Mutating a minibinder against a cupin domain-containing protein

The target is a cupin domain-containing protein.

Target sequence: MDILHTKNATPSTAKQQLGPYQIESLIPEEQEASLTAYRVRIEANQVTAESYHKIAEECYYVLEGSGIAILDGKEHPLETGDFLRLPPGTRHKFTTGKQALVMLDLHTPGSRPNKDVYFTDKTPEGFTKNGSPSPPNLS

Starting binder sequence: NFTLTPGDRAFLQAFYTQSRRVLREAIREGASPEELRELIEDIIDYGEDMLERARRRAARREAAAQ

Co-folded model of the target and the binder:
């Protein structure tokens, strides 16, 4: 496992829009190990779908802005510098007010939009229900 | 046959550790046989996808070294 130094991304490197989430992978697939890491942006005045992981433990660190994490139905106000650790099975969604919310998002073992992600309601575009790969995308 | 990268070995170790913990937690909390079966099948599917990705990475690395 080699040292990875990922330089700052350009604004166009928010590579994937998944519902209200704008996500950028910080660890290239070919260099993945026990973790996946993302920079996540949620614009102002958004509500994400509620999701959970069956296997992965997930952490968020708030880089910029503010919002509310709703964790197993309980509100957790977020501000810059806050840290969250979500055990496997924790239902989570985010809401934003007038500020965008930017977070570092980590999973161990690694999670991707099409793996180990489950929704309690309608699955947003770009995700698969139950974490199975989408048929056209044989990951 | 292929050789796992050190990163893929670290992933497999984390995957085993977390899968074992999640299964033990489900049993301790009284998960039904059906809930446990579903969880086990999801763990197996995830592990198979990870192993296939590790195989592809190894093949790309071997081709690049030739």
């Amino acid at each position: 496992m080699d040292i990875l130094h990922t330089k700052n991304a350009t604004p166009s490197t928010a590579k994937q829009q998944l519902g209200p989430y704008q996500i950028e992978s910080l660890i290239p697939e070919e260099q993945e190990a026990s973790l996946t890491a993302y920079r996540v942006r949620i614009e102002a005045n958004q509500v994400t779908a509620e999701s959970y992981h069956k296997i992965a433990e997930e952490c968020y660190y708030v880089l910029e802005g503010s919002g509310i994490a709703i964790l197993d139905g309980k509100e957790h106000p977020l501000e810059t510098g806050d840290f969250l650790r979500l055990p496997p099975g924790t239902r989570h969604k985010f809401t934003t007010g007038k500020q965008a919310l930017v977070m570092l998002d980590l999973h161990t073992p690694g999670s991707r939009p099409n793996k180990d992600v489950y929704f309690t309601d309608k699955t947003p575009e770009g995700f698969t229900k139950n974490g199975s790969p989408s048929p056209p995308n044989l990951s | 046959n292929f050789t796992l990268t050190p990163g893929d070995r670290a992933f497999l170790q984390a995957f085993y550790t977390q899968s074992r913990r999640v299964l033990r937690e489900a049993i301790r909390e009284g998960a039904s046989p059906e809930e446990l079966r579903e969880l086990i099948e999801d763990i197996i599917d995830y592990g198979e996808d990870m192993l296939e990705r590790a195989r592809r990475r190894a093949a790309r690395r071997e081709a690049a070294a030739q």

All structures here are computer models, and every effect on binding is predicted from them rather than measured.

Step 1. The first mutations are Q18W in binder helix 1 and D49L in helix 2. The starting design has no reliable placement on the target, so the old residues have no contacts to report. For this variant, the predicted strength of binding shrinks. It also fails to settle on the target, leaving no structural explanation for why these hydrophobic replacements do worse. Neither is kept.

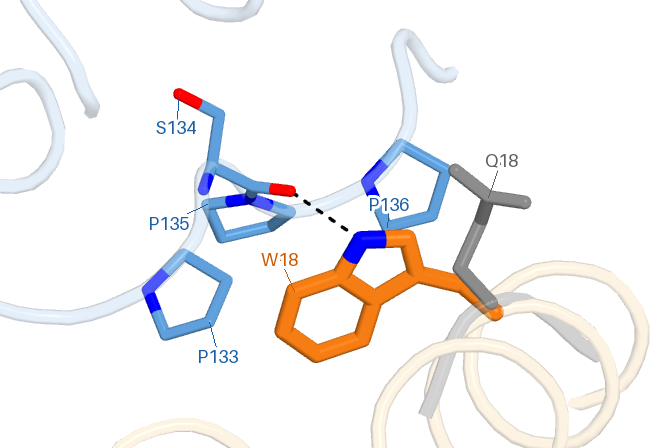
Q18W near target P133, S134, P135 and P136, with the old binder laid onto the new pose, the old side chain gray, the new one orange and target residues blue. Here and below, any dashes link polar atoms that lie close in one sampled model; the description keeps to bonds found in a majority of the models.

Step 2. G7D and Q18N change helix 1 of the starting binder and D42N changes helix 2, again at positions with no known partners. The variant shows reduced binding to the target in the prediction. Its placement is still uncertain, so contacts cannot explain the loss. The start remains the best design so far.

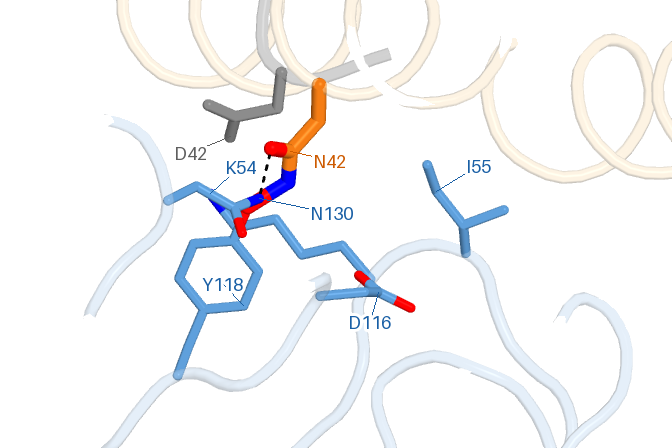
D42N with target K54, I55, D116, Y118 and N130.

Step 3. Y46W, D49A and R53Q all fall in helix 2 of the still unplaced binder. Their predicted effect on binding is about neutral. Enlarging the aromatic ring and removing two charges yields no well-defined complex, and the mutations are dropped.

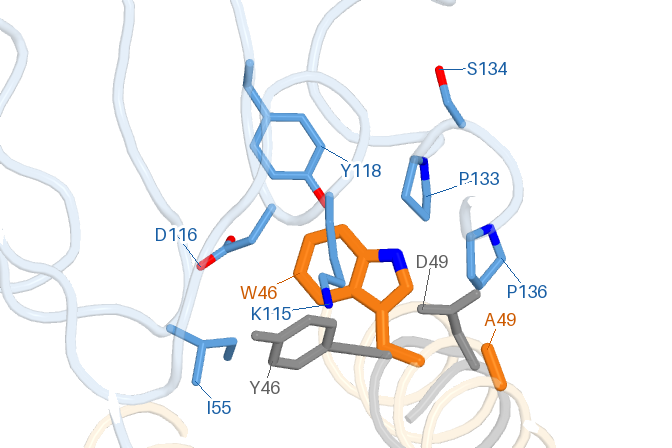
Y46W and D49A with target residues including I55, K115, D116 and Y118.

Step 4. The starting binder next receives Y16R in helix 1, with D45E and Y46F in helix 2. For this variant, the predicted strength of binding grows. There is now a well-defined interface, where binder F46 rests against target I55, P109 and D116. Binder E45 only grazes target S132 and P133, and R16 has no consistent partner. Phenylalanine lacks tyrosine's hydroxyl and may sit more easily against nonpolar isoleucine and proline, although its contribution is not isolated. All three mutations carry forward.

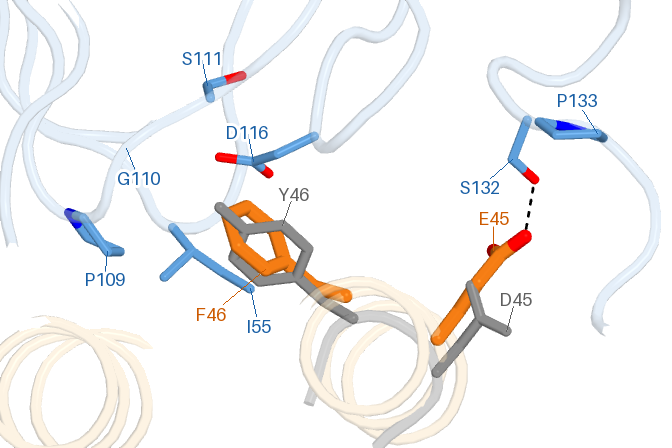
Y46F and D45E with target residues including I55, P109, D116, S132 and P133.

Step 5. F11L in helix 1 comes with L39F and D49L in helix 2. In the best design so far, F11 lies against target A33, P109 and G110, L39 meets target K54, and D49 forms a salt bridge with target K115. The variant shows greatly reduced predicted binding. It can no longer be placed reliably, and it is discarded. Leucine cannot pair with lysine's charge, which may be part of the cost, but the size changes at positions 11 and 39 could matter too.

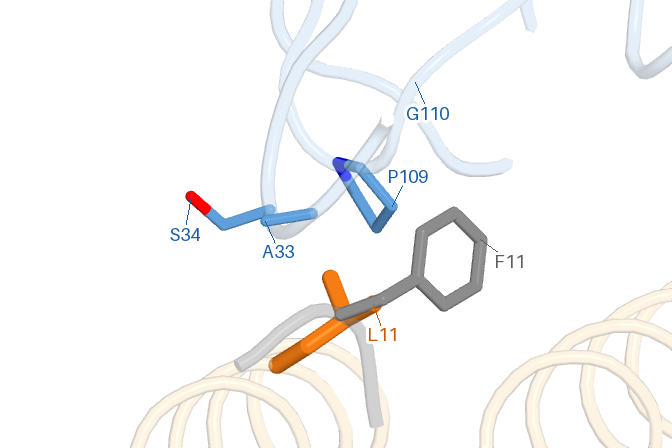
F11L with target A33, S34, P109 and G110.

Step 6. The mutations are A10L, F11T and R53Y. In helix 1, A10 brushes target S34 and F11 covers target A33, P109 and G110. In helix 2, R53 lies along target E29 and R112 and forms a salt bridge with target E32. The computed effect on binding is negative, and the mutations are dropped. With no dependable pose, the cause is uncertain, though losing the charge pair with target E32 is one candidate.

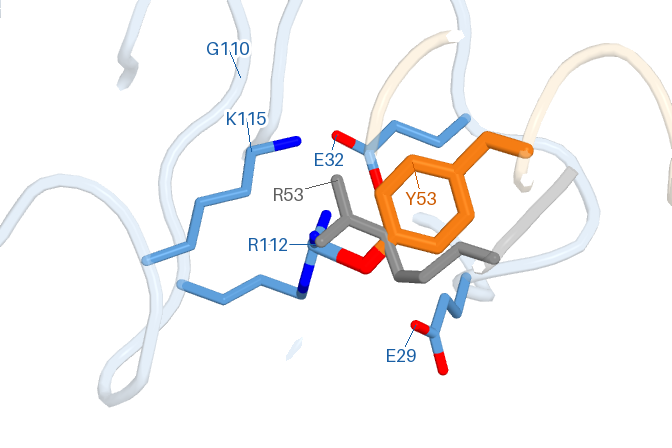
R53Y with target E29, E32, G110, R112 and K115.

Step 7. E45T and R53N put short, neutral side chains into helix 2, where E45 skims target S132 and P133 and R53 pairs with target E32. For this variant, the predicted strength of binding shrinks. The binder again loses its defined position, and neither mutation is kept. Asparagine has neither the reach nor the charge of arginine, which may matter beside the target's acidic loop, but E45T could share the blame.

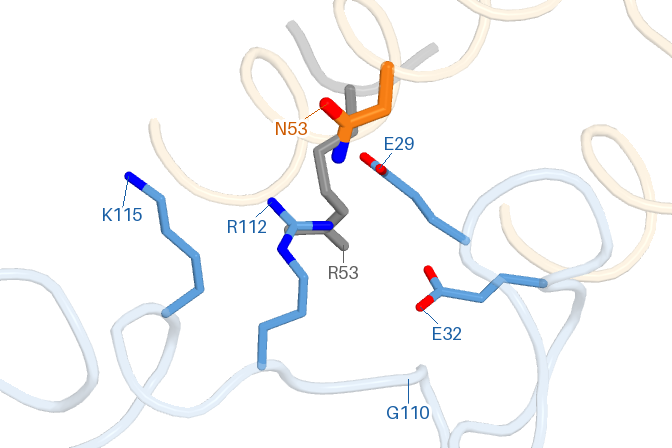
R53N with target E29, E32, G110, R112 and K115.

Step 8. F11Q replaces the ring lying on target A33, P109 and G110, while D49E lengthens the acid paired with target K115. The variant shows essentially unchanged binding in the model. Binder Q11 touches target E32 and A33 and hydrogen bonds to E32, while binder E49 still meets target K115 but without the salt bridge. Gains and losses may cancel, and it appears that position 11 need not be aromatic. The design from step 4 stays in place.

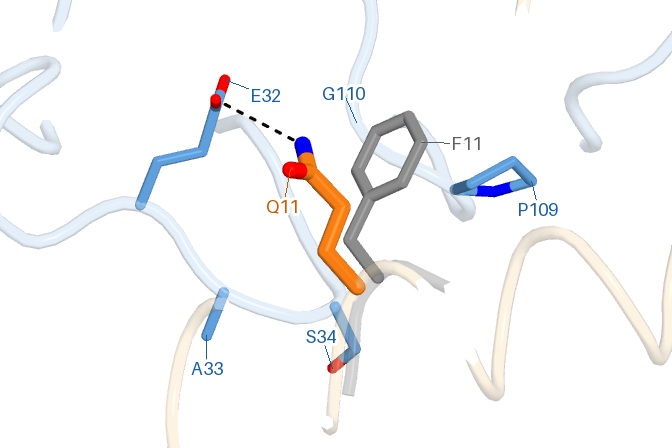
F11Q with target E32, A33, S34, P109 and G110.

Step 9. A14S and Q18W in helix 1 join E45R in helix 2. Binder A14 and Q18 both touch target P109, and Q18 also lies against target I55 and hydrogen bonds to its backbone. Binder E45 makes only glancing contact. The predicted effect on binding is negative, and the variant, which lacks a reliable pose, is set aside. Tryptophan may be too bulky to reproduce glutamine's fit against the backbone, although the other mutations cloud that reading.

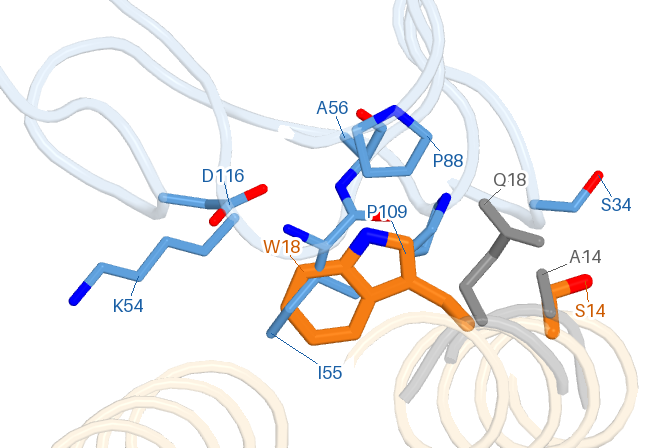
Q18W and A14S, with the variant laid onto the earlier design's pose, near target residues including S34, I55, P88 and P109.

Step 10. F15S, E45R and R53A alter both helices. Binder F15 sits on target I55 and P109, E45 is at the fringe near target S132 and P133, and R53 pairs with target E32. For this variant, the computed strength of binding shrinks. No clear arrangement emerges, and nothing is kept. Giving up both a large nonpolar surface and a salt bridge is a plausible cause.

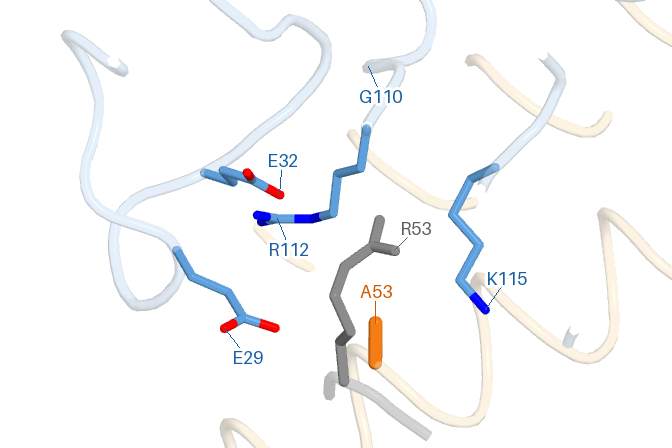
R53A with target E29, E32, G110, R112 and K115.

Step 11. F11N and A14V sit about a turn apart in helix 1, where F11 touches target A33, P109 and G110 and A14 touches target P109. The variant shows improved predicted binding to the target. Binder N11 hydrogen bonds to the backbone of target A33 and G110 and nestles against A33 and S34, while V14 reaches target S34 as well as P109. Elsewhere, binder F46 picks up target S111 and R53 bonds to the backbone of target G110, though binder E38 loses a salt bridge with target K54. The mutations may complement each other, with asparagine satisfying the loops' backbone groups and valine supplying nonpolar contact. Both carry forward.

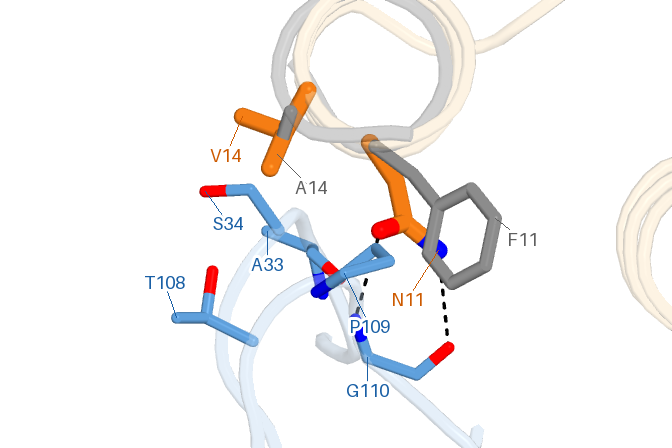
F11N and A14V with target A33, S34, T108, P109 and G110.

Step 12. N11H replaces that backbone-binding asparagine, and R57K changes a helix 2 arginine that bonds to the backbone of target E29, touches E30 and pairs with E32. The predicted effect on binding is negative. Binder H11 keeps the hydrogen bond to target G110 but not the one to A33. Binder K57 touches target E29 and E30 and bonds to the backbone of E32, without the salt bridge. Either change could be responsible, since even similar side chains position their polar groups differently. Both are dropped.

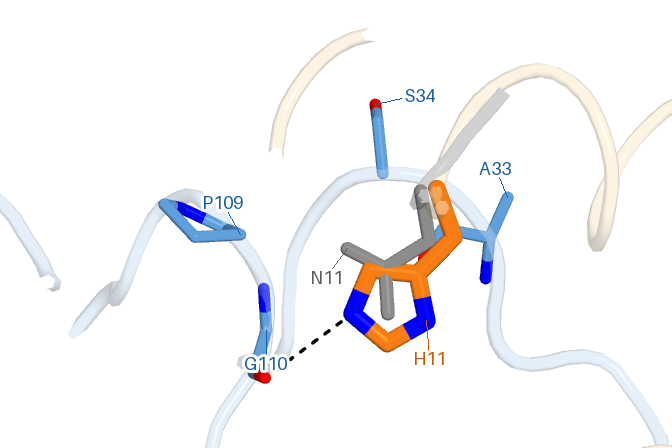
N11H with target A33, S34, P109 and G110.

Step 13. E25A and E29H replace two glutamates in binder helix 1, neither in lasting contact with the target. For this variant, the predicted strength of binding grows. The helix now engages the target's C-terminal tail: A25 lies against target L138 and S139, H29 touches and hydrogen bonds to target N137, and V22 meets target L138. Binder E38 regains its salt bridge with target K54, while binder R56 loses one with target E29. Removing charged side chains that prefer water may let the tail lie against the helix. This becomes the best design so far.

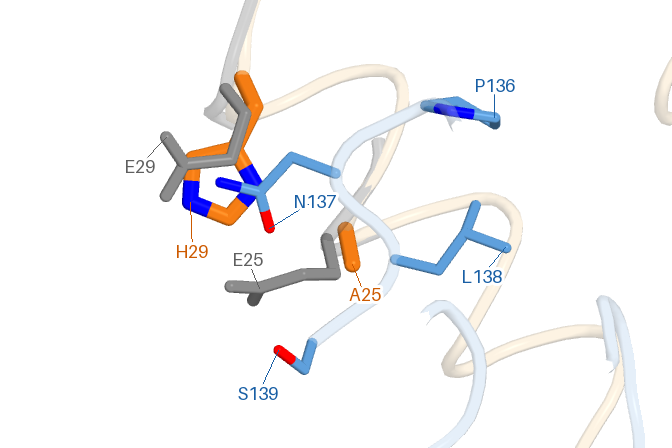
Binder mutations E25A and E29H with target P136, N137, L138 and S139.

Step 14. R53E and R61Y both lie in helix 2. Binder R53 pairs with target E32 and bonds to the backbone of G110, but it also sits against the target's positively charged R112. Binder R61 only brushes target E30. The variant shows about the same predicted binding and is not adopted. The new E53 lies near the like charge of target E29, Y61 finds no lasting partner, and binder D49 gains a salt bridge with target K115. That gain may offset the lost arginine contacts.

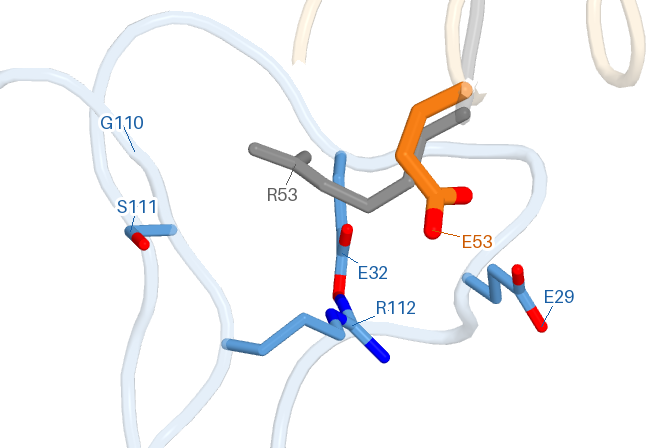
R53E with target E29, E32, G110, S111 and R112.

Step 15. N11Q lengthens the amide that touches target A33 and S34 and bonds to G110, while H29E restores glutamate where histidine meets target N137. The modelled effect on binding is negative. Binder Q11 bonds to target E32 and the backbone of A33 instead of G110, and binder E29 makes no steady contact. Among other shifts, binder V14 loses target S34 and A25 loses target S139. A looser hold on the tail, a poorer fit for the longer amide, or both could explain the result. Neither mutation is kept.

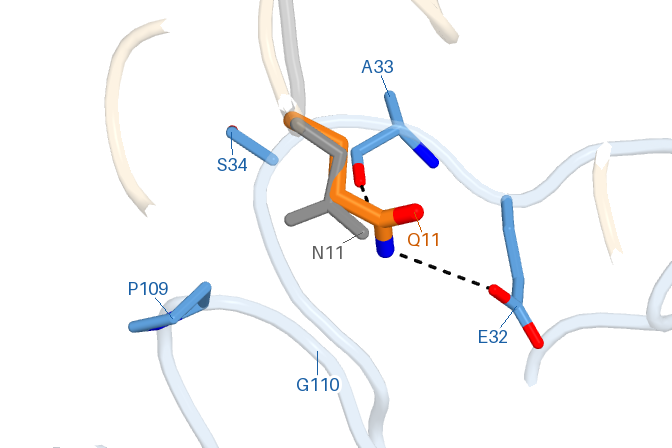
N11Q with target E32, A33, S34, P109 and G110.

Step 16. V14D and F46L change residues that approach target P109 from different helices. Binder V14 also touches target S34, and F46 also touches target I55, S111 and D116. For this variant, the predicted strength of binding shrinks sharply. The complex loses its defined arrangement, and the variant is discarded. A charge against proline is probably costly, and leucine may not fill the ring's space, but the two effects cannot be separated.

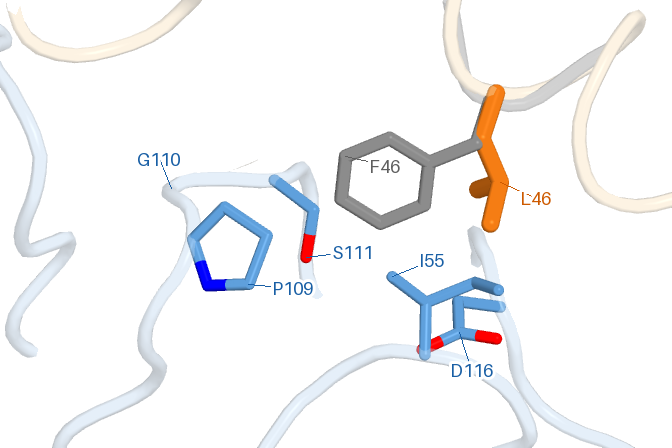
F46L, with the variant laid onto the earlier design's pose, near target I55, P109, G110, S111 and D116.

Step 17. F46Q replaces the same ring on target I55 and P109, and R60K changes a helix 2 residue that only skims target E29 and E30. The variant shows much weaker predicted binding, has no dependable pose and is dropped. Because R60K keeps its charge and sits at the edge, the likelier cause is exchanging a central hydrophobic ring for a polar amide.

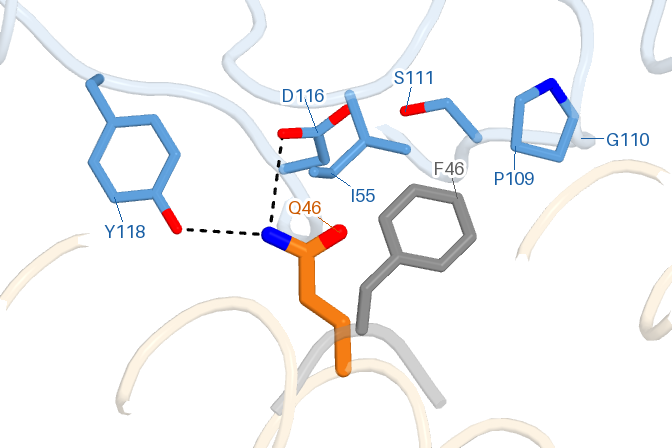
F46Q with target I55, P109, G110, S111, D116 and Y118.

Step 18. L4M lies in a binder loop, and I43M and I44R lie in helix 2. Of the old residues, only I43 consistently touches the target, at I55. The predicted effect on binding is positive, and all three carry forward. Binder M43 still meets target I55, while M4 and R44 have no regular partners. Hydrogen bonds from binder H29 to target N137 and from binder D42 to target Y118 disappear, as does the salt bridge from binder E38 to target K54. Flexible methionine might fit better, but the contacts do not explain the gain.

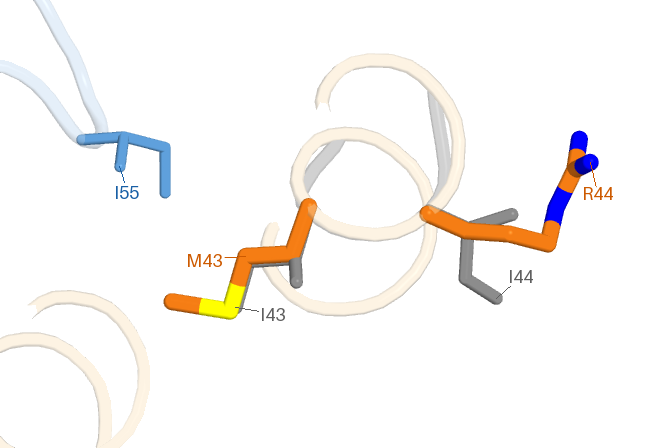
I43M and I44R with target I55.

Step 19. R53E is now combined with E62A, also in helix 2. Binder R53 still pairs with target E32, bonds to G110 and lies against R112, while binder E62 has no lasting contact. For this variant, the predicted strength of binding shrinks. The new E53 forms salt bridges with target R112 and K115 but sits close to the negative charge of target E32. Binder D42 and E45 lose their salt bridges with target K129, and A25 loses target S139. Since R53E was tolerated in step 14, these wider losses may matter more than the charge reversal alone. The mutations are not kept.

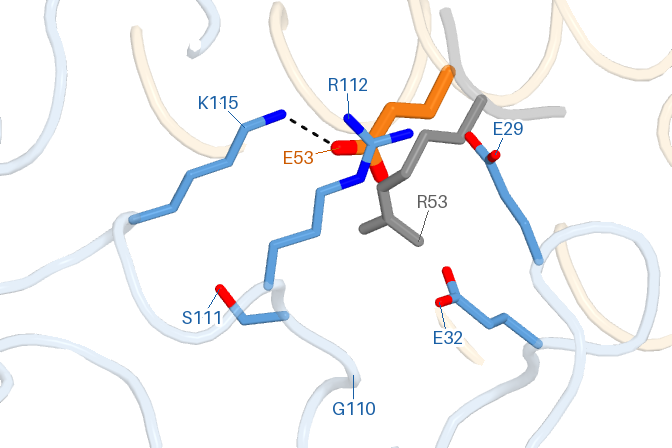
R53E with target E29, E32, G110, S111, R112 and K115.

The best design overall comes from step 18 and carries L4M, F11N, A14V, Y16R, E25A, E29H, I43M, I44R, D45E and Y46F. It is predicted to bind far better than the start, through a confidently modelled interface.

Final binder sequence: NFTMTPGDRANLQVFRTQSRRVLRAAIRHGASPEELRELIEDMREFGEDMLERARRRAARREAAAQ

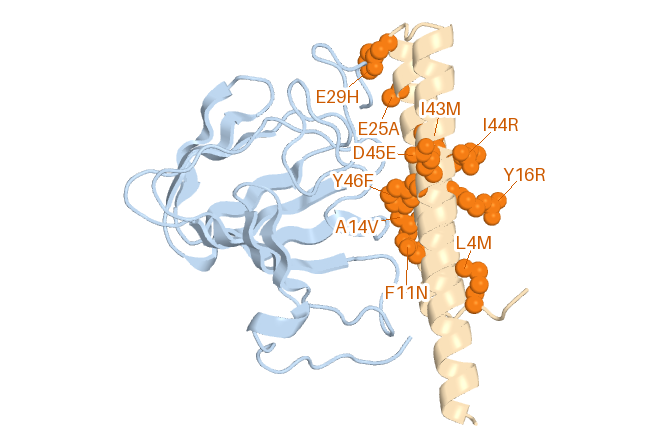
The whole final complex, with the target pale blue, the binder pale orange and side chains that differ from the start shown as orange spheres.

For this target, the predictions favor a hydrophobic center over its I55 and P109. The binder supplies it with phenylalanines at 15 and 46, valine at 14 and methionine at 43. Beside that center, they favor amides that reach the backbone of the target's loops: a short asparagine at binder position 11 for target G110, and glutamine at 18 for target I55.

At the edges, the favored design offers V22, a small A25 and H29 to the target's tail, with no acid at 25 or 29. Its charges mostly complement the target's: binder D42 pairs with target K54 and K129, binder E45 with target K129, and binder arginines 53, 57 and 60 with the target's acidic stretch of E29, E30 and E32. Position 53 faces both signs of charge, so the preference for arginine there is less clear-cut.

The predictions argue against polar side chains at binder positions 14 and 15, giving up the ring at 46, tryptophan at 18 and glutamate at 29. Every variant changed several residues at once, so each of these preferences is an inference from combinations.